# Reshaping a minibinder for a WYL domain-containing protein

The target is a WYL domain-containing protein from Hymenobacter sp. CRA2, possibly just one domain of it. The site consists mainly of strands and loops, and the binder meets it with two helices.

Target sequence: MQPLYQAIRRQQVLRLHYRKFGAPEADERIVHPFVLKEYNHRWFLLARDQDFASVSTFALDRIVSFEPDSRTYRAEGLNPTDFFSEVIGATVPAVAAEEIRLLFRSGRGEYVLTKKLHHSQLEISRTGEELEISLRLRINRELETVLLGFGEDVEVLAPSSLRERIKQRLQRAAGLYFS

Starting binder: GKMEKLMKQFMKFYAHFMDNFMDTAKDEAADPEGDPEETMELLMEQMNLFLAMAGKYMPAFKELAAQQ

Co-folded model of the target and the binder:
Amino acid sequence: MQPLYQAIRRQQVLRLHYRKFGAPEADERIVHPFVLKEYNHRWFLLARDQDFASVSTFALDRIVSFEPDSRTYRAEGLNPTDFFSEVIGATVPAVAAEEIRLLFRSGRGEYVLTKKLHHSQLEISRTGEELEISLRLRINRELETVLLGFGEDVEVLAPSSLRERIKQRLQRAAGLYFS
Amino acid sequence: GKMEKLMKQFMKFYAHFMDNFMDTAKDEAADPEGDPEETMELLMEQMNLFLAMAGKYMPAFKELAAQQ
């Protein structure tokens, strides 16, 4: 998963070896990957075929191999309408969007007020150096990465599942430094 | 001419989409644990993407038709 969504972030052209359902051999495809989305507990790469310009879906479990090409592609002609409306990043898990409440401390909220994290961002309260906001998102790894990037300056207030996940990741990260 | 080339390009675009669409549909249908509603959501999203991208061919067809 991580190499694929790095290719998406970098807009890298990929050479895929993909085995269609029931096929005895994989075929080579040159693609412009742009979103990862989950259906039925399977992950799919959505990508524009370089030669035909059509968008294809590729089940990750049928990708035999892939490697980045030296080229990058431009996103022009790709207009995903609602793919990203409920996520940060390019990964769309098959879960409902949830209300996420975040508390920013030490004045770090000023950055978030000037550049919203997501279009669903609403200010809940602002007192002194603290800012509480809400977001409405499907929880994905990109959201967690953004939150971890704020370090101790942000606290997840809700939902408890995300709060616990961030706690666990911070604990594991800190543990690397205590041996 | 230019019209013939545009039509051929569109037909390749369509055929390639249909090949992938049918492959996905068969693969998902073979999973007895799959939720048909999620399968339909996936297939509908593929169709919506096709329609959005196919719409970009309409201006080109109109421009060439106007040259007739």

All structures and binding changes here come from computer modelling, not measurement. Each trial is compared with the parent sequence, the best design up to that point. Residues belong to the binder unless marked as the target's.

## Trial 1

T24 hydrogen-bonds to target T57, and M53 rests on target V55. Do T24→L and M53→Q help, hurt or leave binding unchanged?

Prediction: They help, and both carry forward. L24 packs against target F44 and T57, while Q53 hydrogen-bonds to the backbone of target V55. Either the nonpolar contact or the new bond could be responsible.

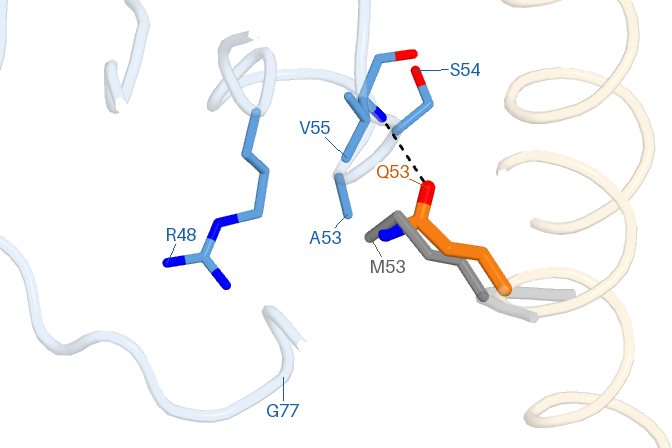
M53→Q near target S54 and V55, with old side chains gray, new ones orange and target residues blue. Throughout, dashed lines are the polar contacts of just the one model drawn; the description keeps to bonds found in a majority of the models.

## Trial 2

L24 touches target F44 and T57; L42 touches target Y39 and F44. How does L24→Y with L42→T compare with the parent sequence?

Prediction: It falls far short. Y24 trades target T57 for Y39, and T42 loses target F44. A bulky ring and a shortened neighbor probably fit this aromatic patch poorly.

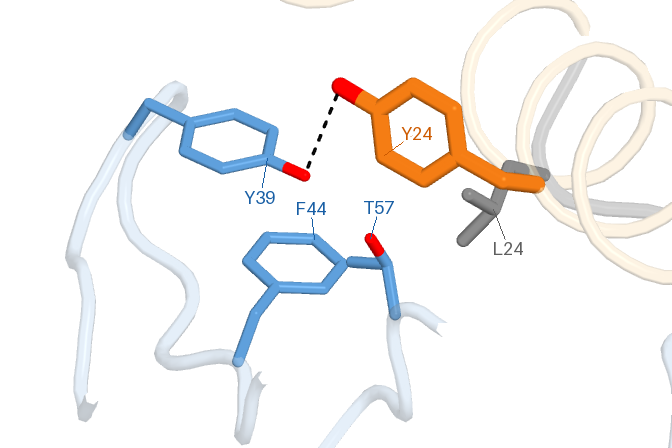
L24→Y with target Y39, F44 and T57.

## Trial 3

H16 contacts target D49, F52 and S56; L49 lies against target V55 and F83. Where does H16→N with L49→I rank?

Prediction: Above the parent sequence, and both are kept. N16 hydrogen-bonds to target S54 and S56, and I49 additionally reaches target F84. A compact amide may suit the serines, and a branched hydrocarbon the phenylalanines.

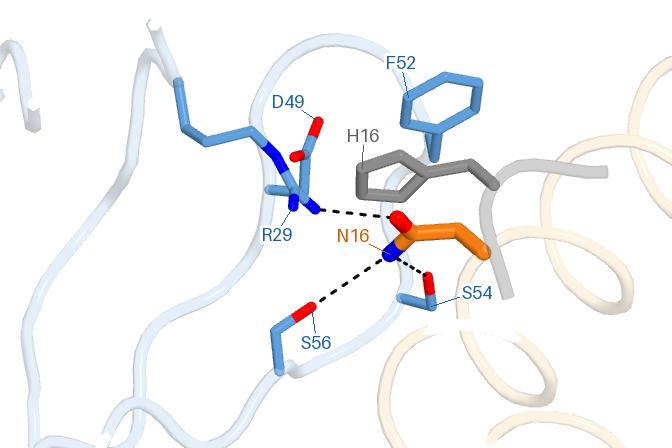
H16→N with target D49, F52, S54 and S56.

## Trial 4

I49 packs against target V55, F83 and F84; Q53 bonds to the backbone of target A53 and V55. Are I49→N and Q53→M a help, a hindrance or neither?

Prediction: A hindrance. N49 loses target F84, and M53 only grazes target L78. The likely costs are a polar group on a greasy surface and the missing backbone bonds.

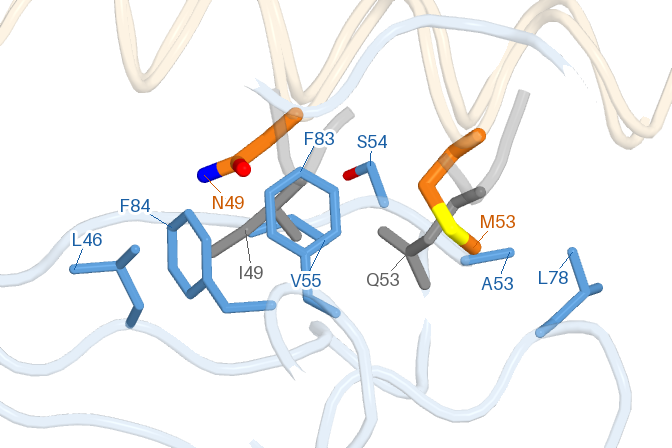
Q53→M and I49→N near target A53, V55, F83 and F84.

## Trial 5

E28 hydrogen-bonds to target N40 and forms a salt bridge with target R42; A30 touches target F21. How would you rate E28→Y with A30→V?

Prediction: It hurts badly. V30 still touches target F21, but Y28 finds no lasting partner. Losing the charge pair is a plausible cause.

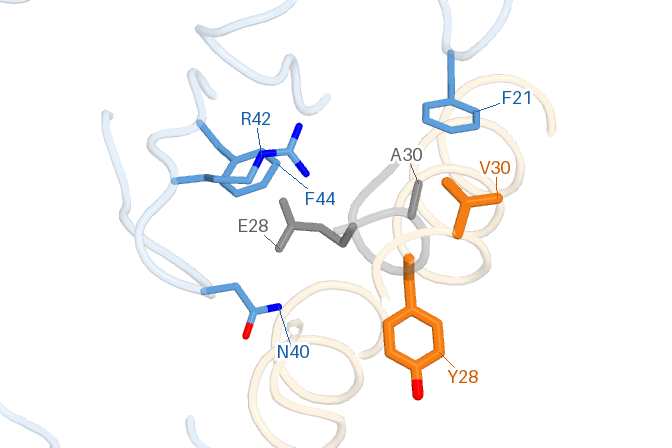
E28→Y and A30→V with target F21, N40 and R42.

## Trial 6

K12 touches target F52, A30 target F21, and E41 target Y39. E45 pairs with target K37 and contacts target Y39 and F84. How do K12→S, A30→G, E41→D and E45→K together compare with the parent sequence?

Prediction: They fall far short, with no reliable binding arrangement. K45 may repel target K37, and glycine may loosen the first helix.

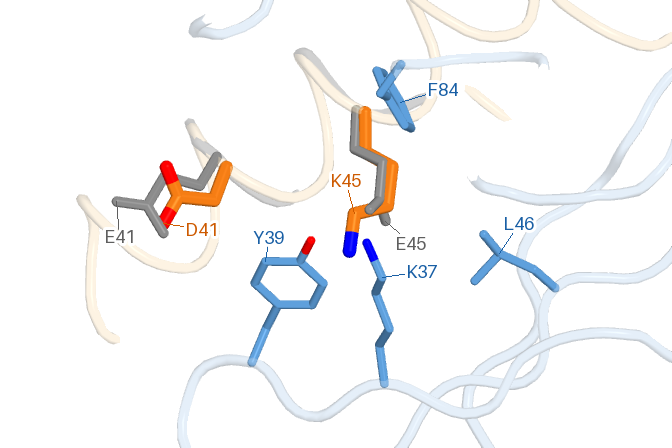
E45→K and E41→D, overlaid on the parent's pose, near target K37 and Y39.

## Trial 7

K12 leans on target F52, and L42 on target Y39 and F44. Where does K12→D with L42→K rank?

Prediction: Far below the parent sequence, and its placement is uncertain. Burying a lysine against aromatic rings is probably costly, though D12 may contribute.

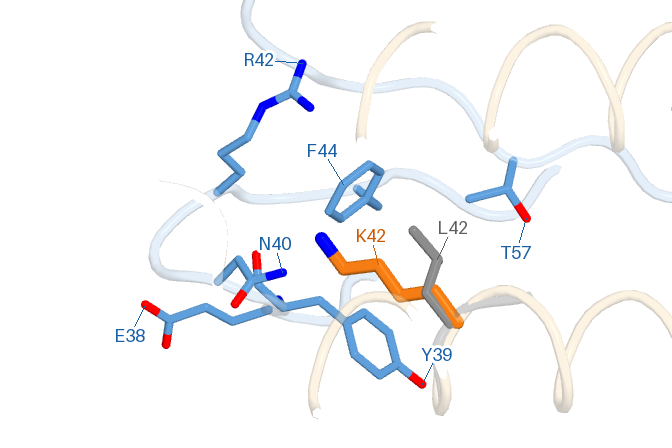
L42→K, overlaid on the parent's pose, near target Y39 and F44.

## Trial 8

N20 touches target S56 and bonds to the backbone of target T57. D27 touches target F21 and pairs with target R42 and R62. What is your verdict on N20→D with D27→E?

Prediction: A hindrance. D20 gains salt bridges to target K20 and R29 but loses the backbone bond. E27 keeps both arginines yet sits near the like charge of target D61. These drawbacks may outweigh the added bridges.

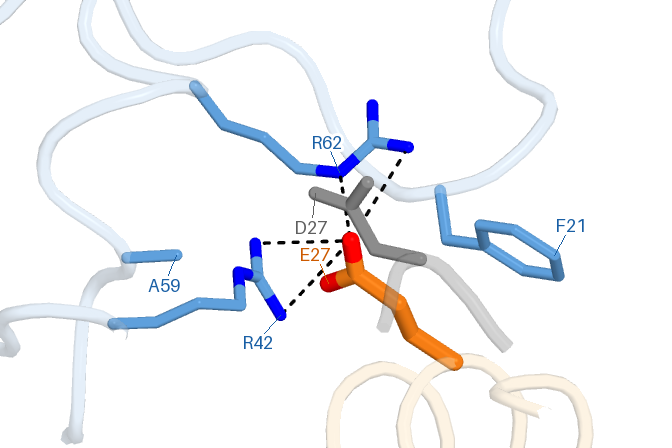
D27→E with target F21, R42 and R62.

## Trial 9

L24 packs against target F44 and T57; E38 bonds to the backbone of target N40. Do L24→H and E38→Y help, hurt or change little?

Prediction: They hurt greatly. H24 adds a bond to the backbone of target T57, and Y38 one to target R141, but E28, D35 and position 38 all lose bonds to target N40. Disturbing that loop contact may be the cost.

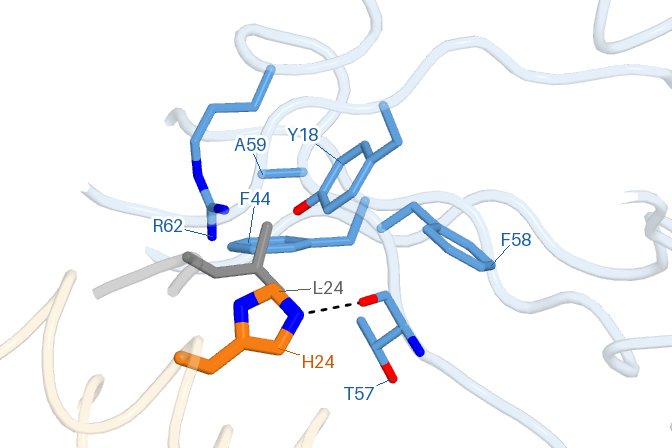
L24→H with target F44 and T57.

## Trial 10

D23 touches target K20 and bonds to the backbone of target F21, whose side of the site A30 also touches. E45 pairs with target K37, and I49 meets target V55, F83 and F84. How do D23→N, A30→G, E45→K and I49→Y compare with the parent sequence?

Prediction: They fall far short, and the model cannot place the binder reliably. Repulsion at 45 and crowding at 49 are both possible.

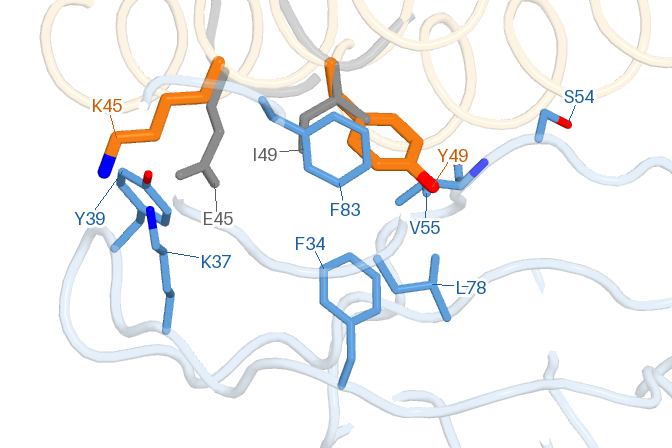
E45→K and I49→Y, overlaid on the parent's pose, near target K37, V55 and F83.

## Trial 11

L42 contacts target Y39 and F44; I49 contacts target V55, F83 and F84. Where does L42→F with I49→L rank?

Prediction: Far below the parent sequence. F42 adds target T57, while L49 gains target L46 but loses V55 and F84. Q46 and Q53 each lose a backbone bond. Leucine at 49 is tolerated in earlier parents, so the larger ring at 42 may be displacing the helix.

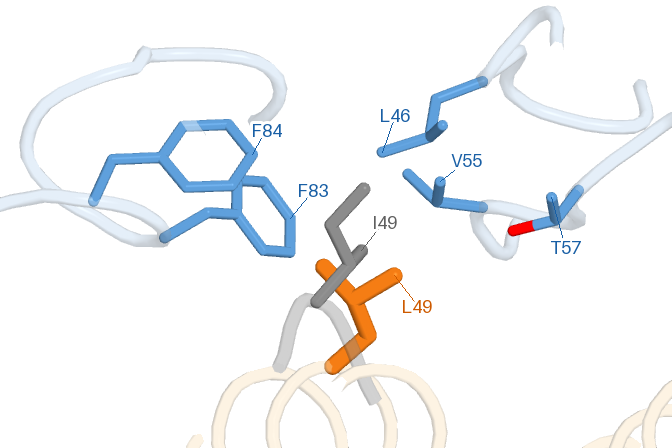
I49→L with target L46, V55, F83 and F84.

## Trial 12

K12 touches target F52, F13 target S54, D23 target K20 and F21, and E45 target K37, Y39 and F84. Are K12→W, F13→Y, D23→I and E45→Y a help, a hindrance or neither?

Prediction: A major hindrance, with no dependable pose. Adding bulk while removing two acids beside target lysines could explain it.

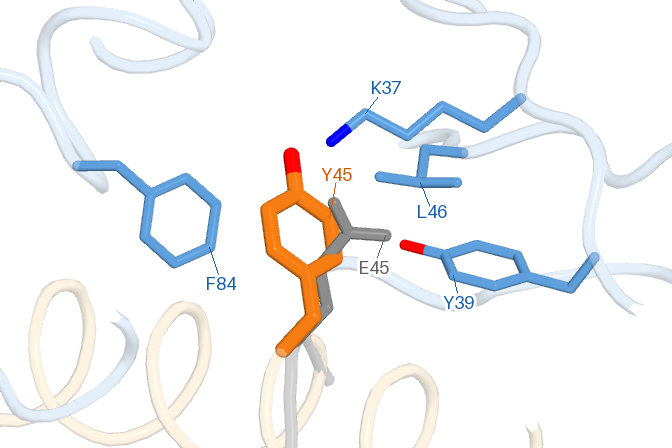
E45→Y, overlaid on the parent's pose, near target K37, Y39 and F84.

## Trial 13

N20, D23 and Q46 bond to the target backbone at T57, F21 and V55 respectively; A30 touches target F21. How would you rate N20→A, D23→N, A30→L and Q46→Y together?

Prediction: They hurt severely, and the complex is uncertain. A20 and Y46 lack the amides that probably help hold the binder along the target strand.

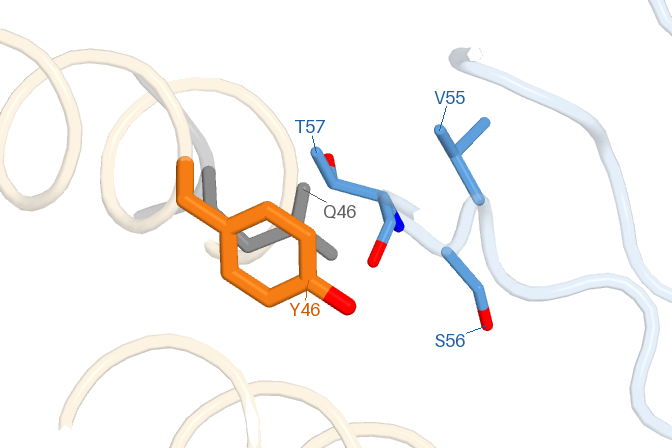
Q46→Y, overlaid on the parent's pose, near target V55, S56 and T57.

## Trial 14

N16 bonds to target S54 and S56 and touches target F52; E45 contacts target K37, Y39 and F84. How does N16→K with E45→A compare with the parent sequence?

Prediction: It matches closely, and the parent stays. K16 forms a salt bridge with target D49, A45 makes only glancing contacts, and M44 gains target V92 and A94. Gains may offset losses; the acid at 45 appears dispensable in this combination.

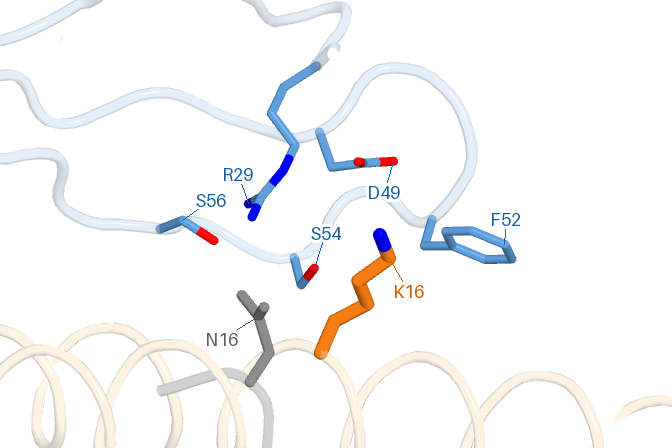
N16→K with target D49, F52, S54 and S56.

## Trial 15

F13 touches target S54, D19 pairs with target K20, and N20 and D23 bond to the backbone of target T57 and F21 respectively. Where do F13→Y, D19→Q, N20→Q and D23→E rank together?

Prediction: Far below the parent sequence, without a trustworthy pose. Longer side chains may misplace the bonding groups, and Q19 cannot form a salt bridge.

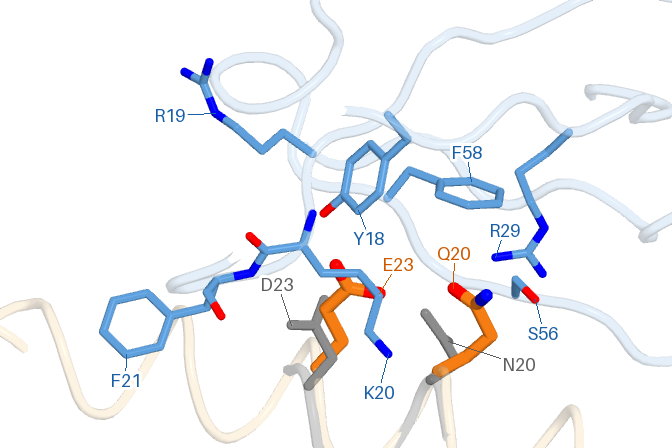
N20→Q and D23→E, overlaid on the parent's pose, near target K20, F21 and S56.

## Trial 16

D23 contacts target K20 and F21, L42 target Y39 and F44, and N48 target F84 and V92. Q53 bonds to the backbone of target A53 and V55. What is your verdict on D23→N, L42→Y, N48→H and Q53→K?

Prediction: A serious hindrance, with the binder's position unresolved. Crowding at 42 or losing the amide at 53 may contribute.

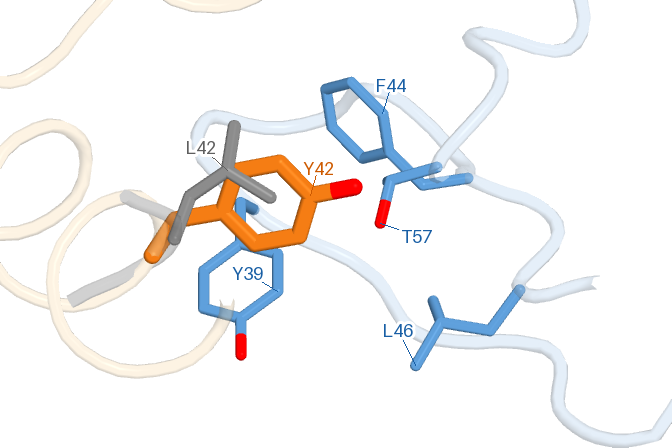
L42→Y, overlaid on the parent's pose, near target Y39 and F44.

## Trial 17

F17 brushes target S54, and G34 target N40. D19 pairs with target K20, and D23 contacts target K20 and F21. Do F17→Q, D19→S, D23→E and G34→F help, hurt or change little?

Prediction: They hurt greatly, and no pose is convincing. The contacts near target K20 may suffer, or replacing F17 and the loop glycine may unsettle the binder's fold.

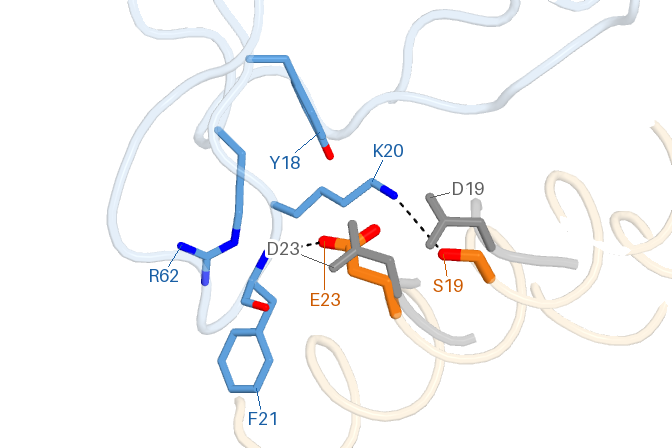
D23→E and D19→S with target K20 and F21.

## Trial 18

L24 touches target F44 and T57, K26 target F21, and E45 target K37, Y39 and F84; K56 grazes target G77. How do L24→V, K26→M, E45→D and K56→E compare with the parent sequence?

Prediction: They outperform it, and all are kept. V24 retains target T57, M26 retains target F21, and D45 keeps the salt bridge and both aromatic partners. E56 has no stable contact. The contacts do not clearly explain the gain.

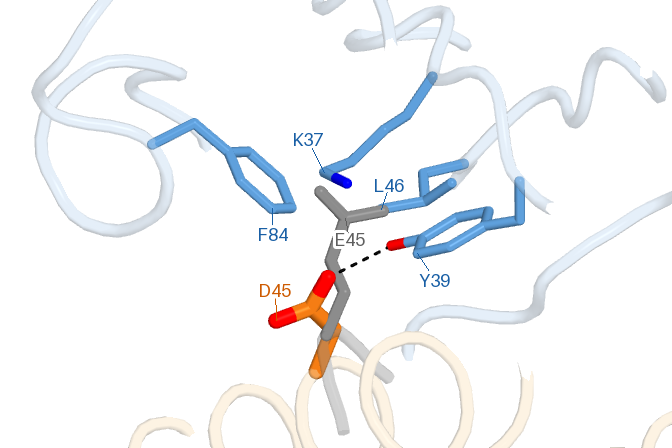
E45→D with target K37, Y39 and F84.

## What the predictions favor

The best design comes from trial 18 and is predicted to bind far better than the start, with a confidently modelled interface. It carries H16→N, T24→V, K26→M, L49→I, M53→Q, E45→D and K56→E.

Final binder: GKMEKLMKQFMKFYANFMDNFMDVAMDEAADPEGDPEETMELLMDQMNIFLAQAGEYMPAFKELAAQQ

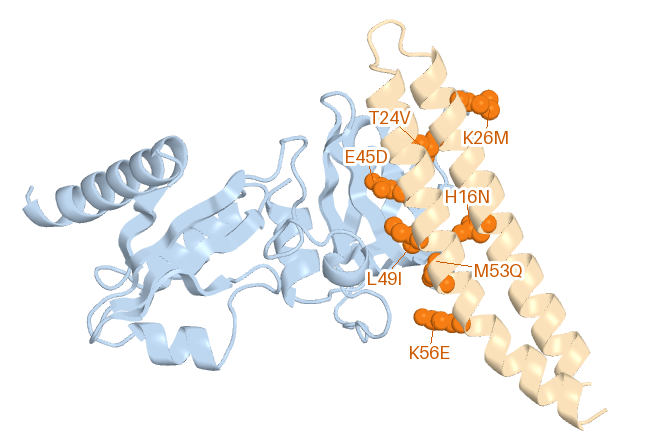
The final complex, with the target pale blue, the binder pale orange and changed side chains as orange spheres.

Every trial combines replacements, so preferences at single positions are inferences. The predictions favor amides at binder positions 16, 20, 46 and 53, hydrogen-bonding along target A53 to T57. They favor moderate aliphatic side chains at the nonpolar contacts: valine or leucine at 24 against target T57, leucine at 42 against target Y39 and F44, and isoleucine at 49 against target V55, F83 and F84.

Acids suit the basic patches: D19 and D23 near target K20, D27 and E28 near target R42, and D45 near target K37. Methionine at 26 and alanine at 30 cover target F21, while E28, D35, E38 and T39 hold target N40.

The predictions argue against rings at 24 or 42, lysine or tyrosine at 45, replacing D23, and trading backbone hydrogen bonds for extra bulk or charge.